Designing a minibinder against acyl-[acyl-carrier-protein]--UDP-N-acetylglucosamine O-acyltransferase

Target, the acyltransferase from Pseudomonadota: MPHIGADVKLNDPAFVHDSALLFGKVTVGKGASIWPYVVTRAEIHEIVIGERTNVQDHVMIHVGYTTPTIIGKDCSITHRVVLQGCEIGDRVLIGIGATIMDGAKIGSNSIVAGHSIVTEGSVFPENSIIAGSPAKLVKTVDNSAANLMNAQFYHLNAKNYADGIERLTPENVSALQTKN

Starting binder, 94 residues: GPEDQEEAFKLFVAFANLMFNLSENIAKEAKKDPDYDLDSVYDQLETFLDNFLDELIDELSEAYGLSDETIDRIRDEKDKTLEEAREKFEEIAQ

The site is mostly helical and lies near the target's C-terminus. One stretch runs from the loop residues D142 and N143 into a helix presenting A145, A146, L148, M149, Q152, F153 and L156. Another runs from L168 and T169 into a helix carrying P170, V173 and Q177. The starting binder lays its first helix across both stretches, using residues from E7 to I26, while its second helix brings S40, Q44, L45 and F48 up to the region between target D142 and M149.

All structures and binding effects here are computed predictions, not measurements. Each candidate makes one or more swaps in the incumbent, meaning the best design so far, and is compared with it. Swaps always refer to the binder, and residue numbers above 100 always belong to the target.

Candidate 1. L22A is predicted to weaken binding severely. In the incumbent, L22 extends from the first helix to rest against target M149, Q152, F153 and L156, a largely hydrophobic patch. With alanine there, the binder no longer finds a reliable placement on the target, so there are no new contacts to inspect. The likely problem is that a methyl group cannot cover the surface that leucine buries. L22 stays.

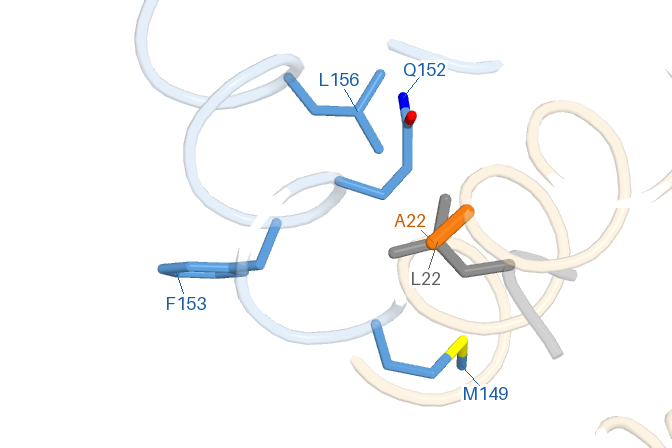
The L22A swap beside target M149, Q152, F153 and L156, with the old side chain in gray, the new one in orange and target residues in blue. Dashes in these pictures mark polar contacts in a single prediction; the discussion ignores those that don't recur across predictions.

Candidate 2. A14G+S40A comes out behind in the prediction. A14, on the first helix, sits against target P170 and V173, whereas glycine only grazes V173 and Q177. On the second helix, S40 hydrogen bonds to target D142, and alanine makes no lasting contact. Binder Q44 also loses a hydrogen bond to D142, and L22 loses touch with M149. Glycine removes a packing methyl and tends to loosen helices, while alanine removes a hydroxyl, so either swap could be responsible. Neither is kept.

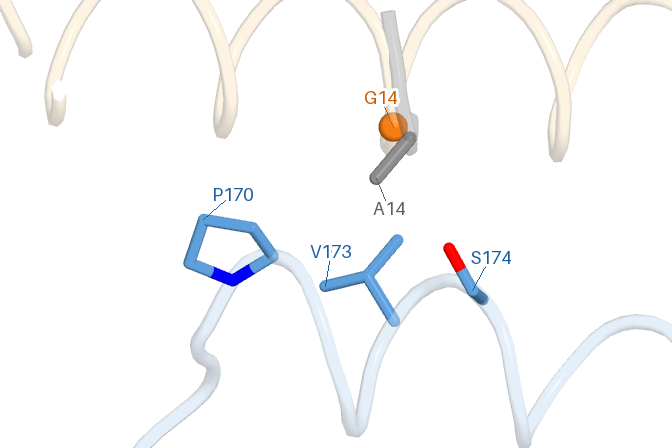
Binder position 14 in the A14G swap, with target P170, V173 and S174.

Candidate 3. With L45Y, predicted affinity decreases sharply. L45 lies on the second helix and meets target A145 and M149, but the tyrosine version yields no trustworthy bound arrangement. Because A145 has such a short side chain, the binder probably approaches the target helix closely here, leaving little room for a rigid ring and its hydroxyl. The incumbent keeps its leucine.

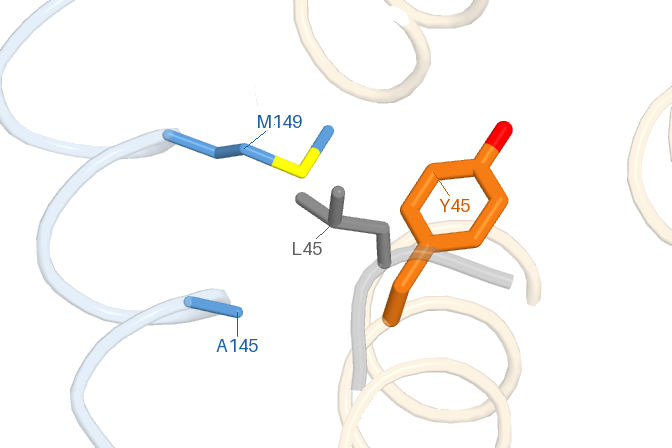
The L45Y swap next to target A145 and M149.

Candidate 4. I26R is predicted to destabilize the complex. I26, one turn along the first helix from L22, nestles against target L148, M149 and Q152. Once it becomes arginine, the position of the binder is uncertain. None of those neighbors offers a negative charge, so I infer that a long, charged side chain is a poor substitute for compact hydrophobic packing. The swap is dropped.

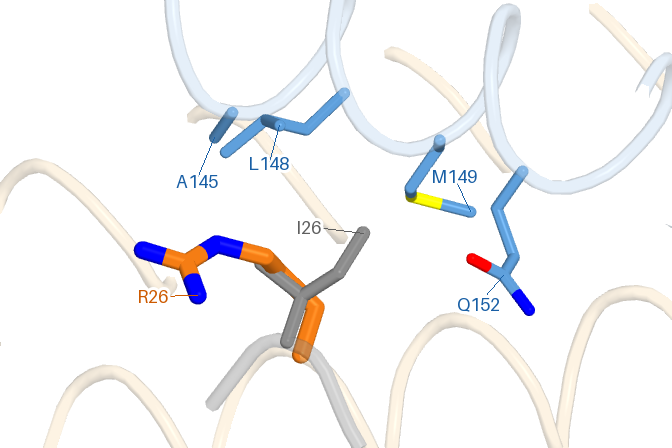
The I26R swap among target A145, L148, M149 and Q152.

Candidate 5. V41Y+E59F, both on the second helix, is predicted to diminish binding. V41 only brushes target A145, and tyrosine reaches further to lie against S144 and A145. Position 59 stays out of sustained contact as either glutamate or phenylalanine. Meanwhile, binder L22 loses its packing with M149 and F153, and Q44 loses a hydrogen bond to D142. The larger ring may gain its contacts by nudging the binder away from more valuable ones, although an indirect effect of E59F cannot be excluded. Both swaps are discarded.

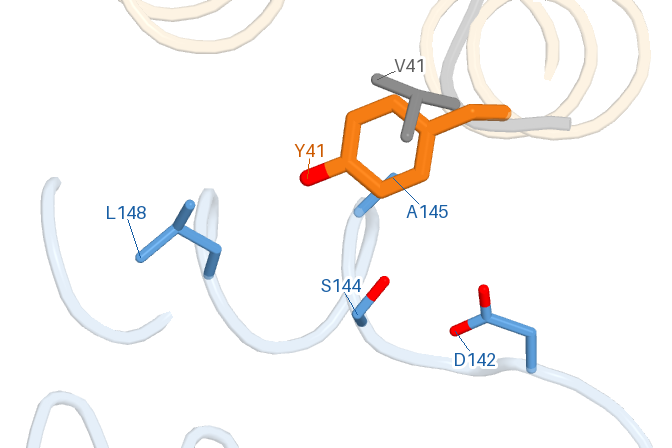
Binder position 41 in the V41Y swap, with target D142, S144, A145 and L148.

Candidate 6. S23A is predicted to strengthen binding. This first-helix position touches target M149 both before and after the swap, so a change of partners does not explain the gain. Chemistry offers a plausible reading: alanine presents a nonpolar methyl to the methionine, avoids partly burying a hydroxyl, and favors a helix more than serine does. The design with A23 becomes the incumbent.

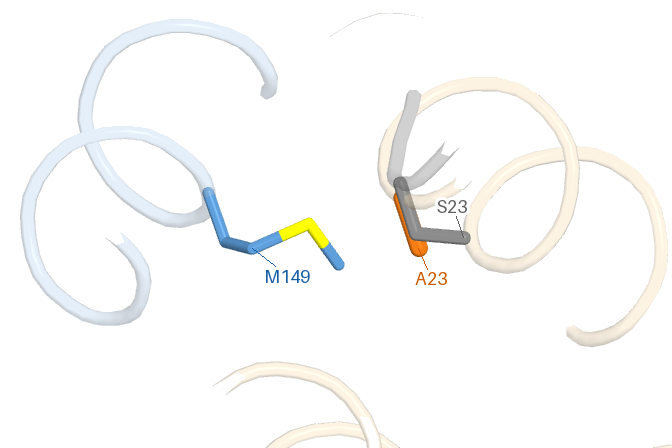
The S23A swap beside target M149.

Candidate 7. A23M+I26V falls far behind in the prediction. In the incumbent, A23 touches target M149, and I26 lies against L148, M149 and Q152. The double swap leaves no dependable model of the complex. Methionine may crowd a spot that accommodates alanine or serine, and valine may be too short to reproduce the packing of isoleucine. Since the two arrive together, the loss cannot be assigned to either. A23 and I26 remain.

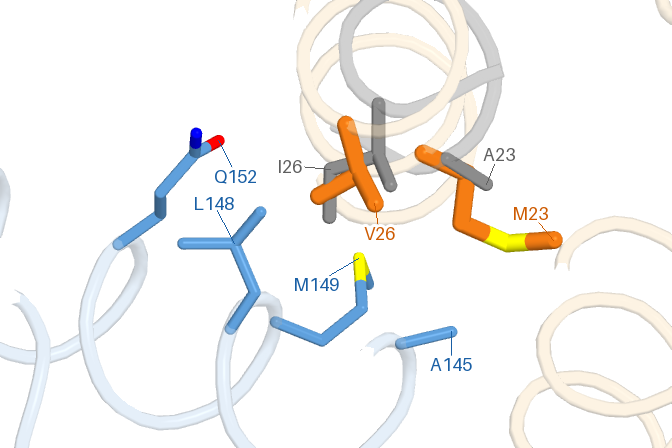
The A23M+I26V swaps with target A145, L148, M149 and Q152.

Candidate 8. For L22Y, the prediction is a large decrease in affinity. Leucine reaches target M149, Q152, F153 and L156, but tyrosine retains only Q152. The disturbance spreads along the first helix, with binder L18 losing F153 and I26 losing Q152. Taken with L22A, this suggests that the patch needs a particular fit: alanine seems too small to fill it, and tyrosine seems too bulky or polar to settle into it. The incumbent is unchanged.

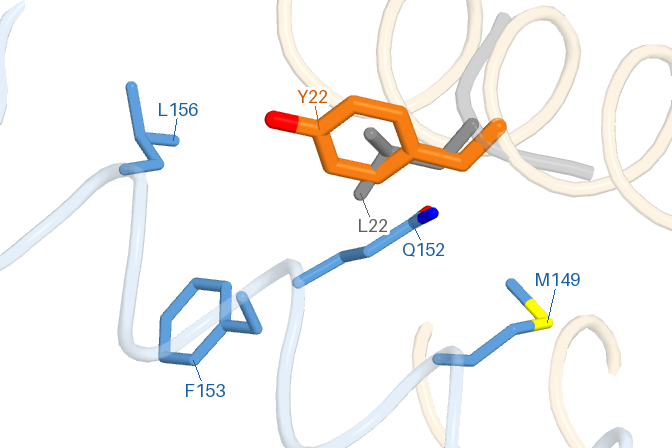
The L22Y swap with target M149, Q152, F153 and L156.

Candidate 9. F48M is predicted to weaken binding. F48, on the second helix, covers target A146 and M149. Methionine keeps both partners and also reaches N150, which looks attractive if you inspect only the swapped residue. However, binder L22 and L45 both lose contact with M149. My inference is that the broad, rigid ring helps organize the side chains around the target methionine in a way that a flexible chain does not. F48 is retained.

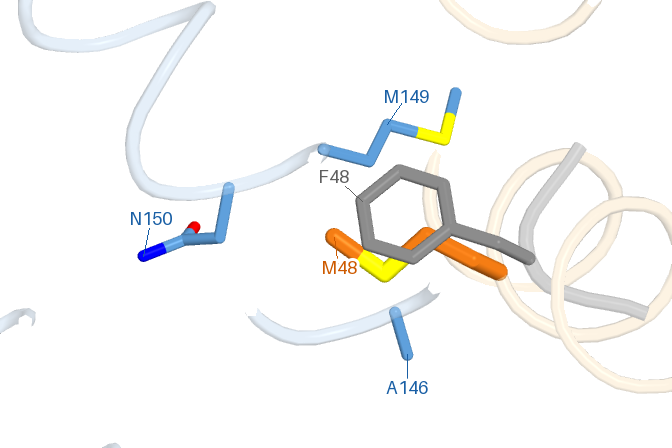
The F48M swap beside target A146, M149 and N150.

Candidate 10. L45W is predicted to destabilize the complex greatly. Leucine's contacts with target A145 and M149 give way to a model in which the binder has no well-defined position. Tryptophan is largely hydrophobic, so the hydroxyl in the earlier L45Y is unlikely to be the whole story. Both results fit a tight space that cannot take a large aromatic ring. L45 stays in place.

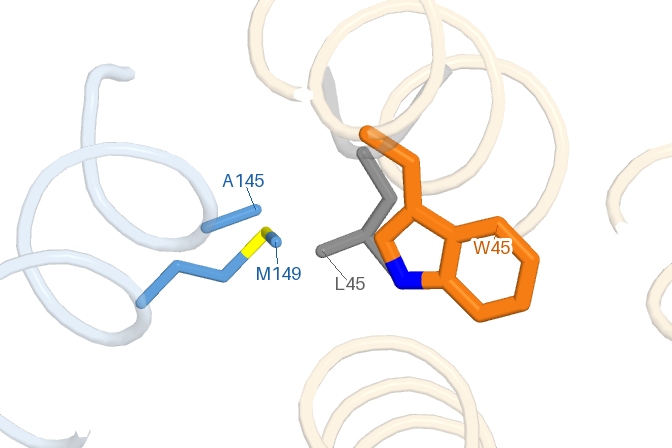
The L45W swap beside target A145 and M149.

Candidate 11. L22V+L49F comes out a long way behind in the prediction. Valine at 22 still meets target M149 and Q152 but no longer reaches F153 or L156. On the second helix, L49 has only a glancing contact with M149, and phenylalanine has no consistent target contact at all. Binder I26 also loses Q152. The shorter reach of valine agrees with the other swaps at 22, though L49F may share the blame. Neither swap goes forward.

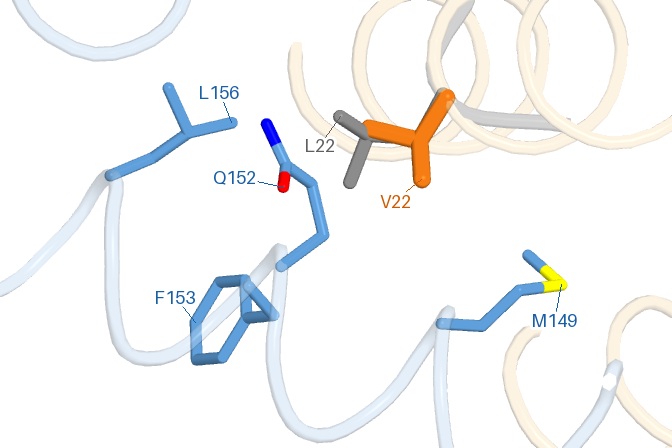
Binder position 22 in the L22V swap, with target M149, Q152, F153 and L156.

Candidate 12. With Y36K, predicted affinity increases. Y36 sits in the loop between the binder's first two helices and only skims the target's R91 and S144. Lysine forms a salt bridge with target D142 and a hydrogen bond to S144, while binder Q44 gives up its hydrogen bond to the S144 backbone. A flexible, positively charged side chain appears to suit this acidic, polar edge better than a loosely placed ring, enough to outweigh that loss. K36 joins A23 in the new incumbent.

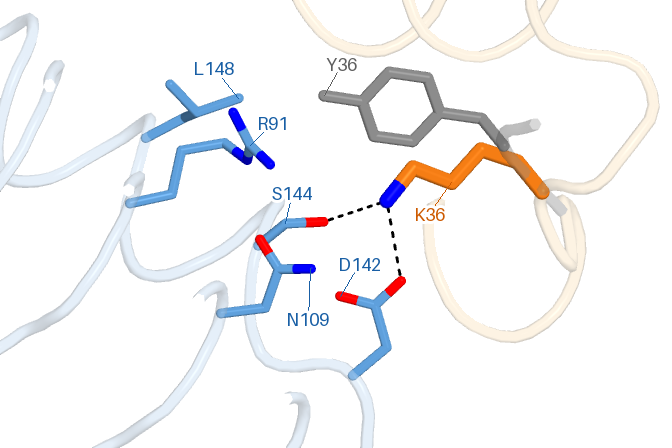
The Y36K swap with target R91, N109, D142, S144 and L148.

Candidate 13. F48L is predicted to diminish binding drastically. In the current incumbent, F48 lies against target A146, M149 and N150, and leucine keeps only A146 and M149. Binder L45 loses M149, as it does with F48M, and L22 loses Q152. Both replacements are hydrophobic, yet both disturb neighboring contacts, which suggests that the size and flat shape of phenylalanine matter here. The swap is rejected.

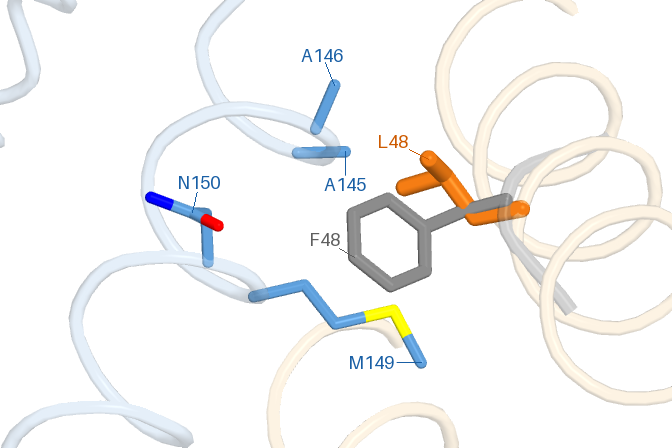
The F48L swap with target A145, A146, M149 and N150.

Candidate 14. K10R+F15L, both on the first helix, is predicted to boost binding. Arginine preserves the contact that K10 makes with target P170 and adds a salt bridge to E171. Leucine at 15 keeps L168 and V173 but gives up F153. Nearby, binder L11 gains contact with L168, while L18 loses L176. The new charge pair is an appealing explanation, but the smaller leucine may also let the helix seat more comfortably, and neither swap is tested alone. Both enter the incumbent.

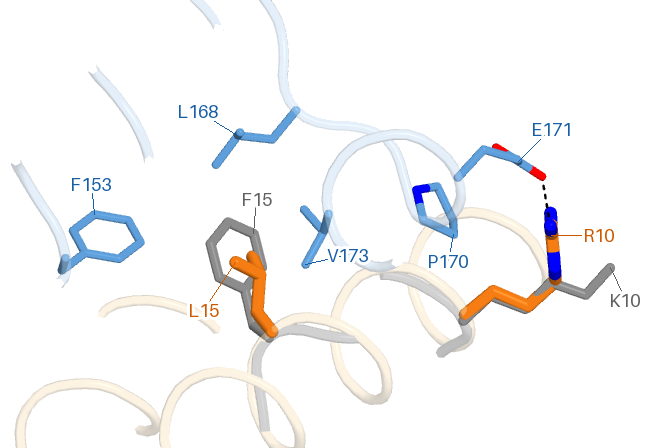
The K10R+F15L swaps with target F153, L168, P170, E171 and V173.

Candidate 15. Predicted affinity decreases steeply with L18F+Q44F. L18, on the first helix, bridges the two target helices by touching F153, L156, V173 and Q177. Q44, on the second, hydrogen bonds to the backbone of target D142, A145 and A146 and rests against N143 and A145. With both phenylalanines present, no convincing bound arrangement emerges. A ring at 18 could overfill the space, and one at 44 cannot make the hydrogen bonds of glutamine, but their contributions cannot be separated. L18 and Q44 are kept.

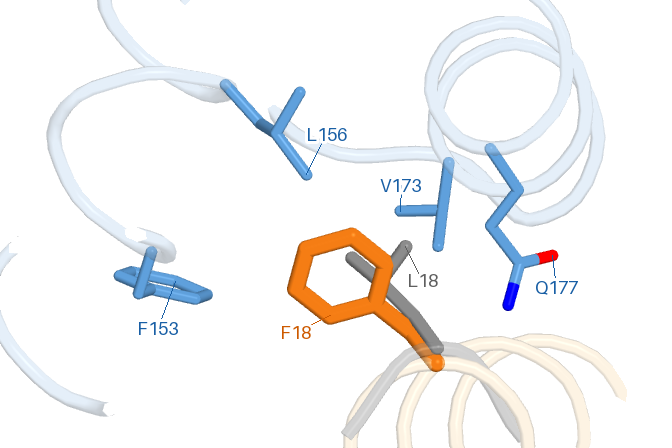
Binder position 18 in the L18F swap, with target F153, L156, V173 and Q177.

Candidate 16. N21A leaves predicted affinity essentially unchanged. This first-helix asparagine hydrogen bonds to target Q177 in the starting design, but in the incumbent it only grazes that residue, and alanine does the same. There seems to be little interaction left to lose. The incumbent stands, with N21.

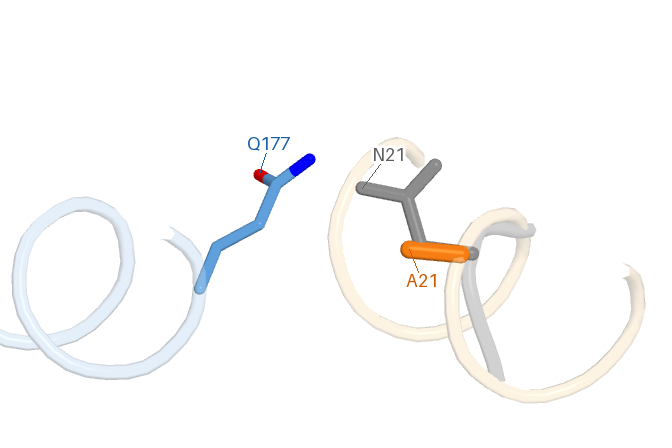
The N21A swap beside target Q177.

The best design overall is candidate 14, which carries K10R+F15L+S23A+Y36K. It comes out far ahead of the starting binder in the prediction, and its interface is modelled with confidence.

Final binder: GPEDQEEAFRLFVALANLMFNLAENIAKEAKKDPDKDLDSVYDQLETFLDNFLDELIDELSEAYGLSDETIDRIRDEKDKTLEEAREKFEEIAQ

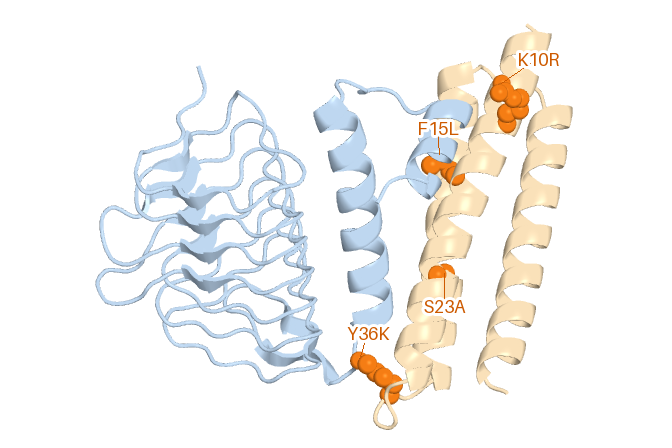
The whole final complex, with the target in pale blue, the binder in pale orange and the side chains that differ from the start as orange spheres.

So what does this target want? The predictions favor a closely fitted hydrophobic cluster around target M149 and F153. On the binder, that means leucine at 22 and 45, phenylalanine at 48, a nonpolar residue such as isoleucine at 26, and alanine over serine at 23. Binder M19, L49 and F52 complete the cluster in the final model, while L11, A14, L15 and L18 extend the packing toward target L168, P170 and V173.

At the edges, the predictions favor polar groups with specific partners. Binder K36 pairs with target D142 and S144, and Q44 hydrogen bonds to the nearby backbone. R10 pairs with target E171, although its benefit is seen only together with L15. Binder position 21 accepts either asparagine or alanine.

The changes to avoid, by these predictions, are shrinking L22, putting large aromatics at 22 or 45, placing arginine at 26, and trading the ring at 48 for methionine or leucine. Be wary, too, of a swap that gains a contact of its own while its neighbors lose their hold on target M149.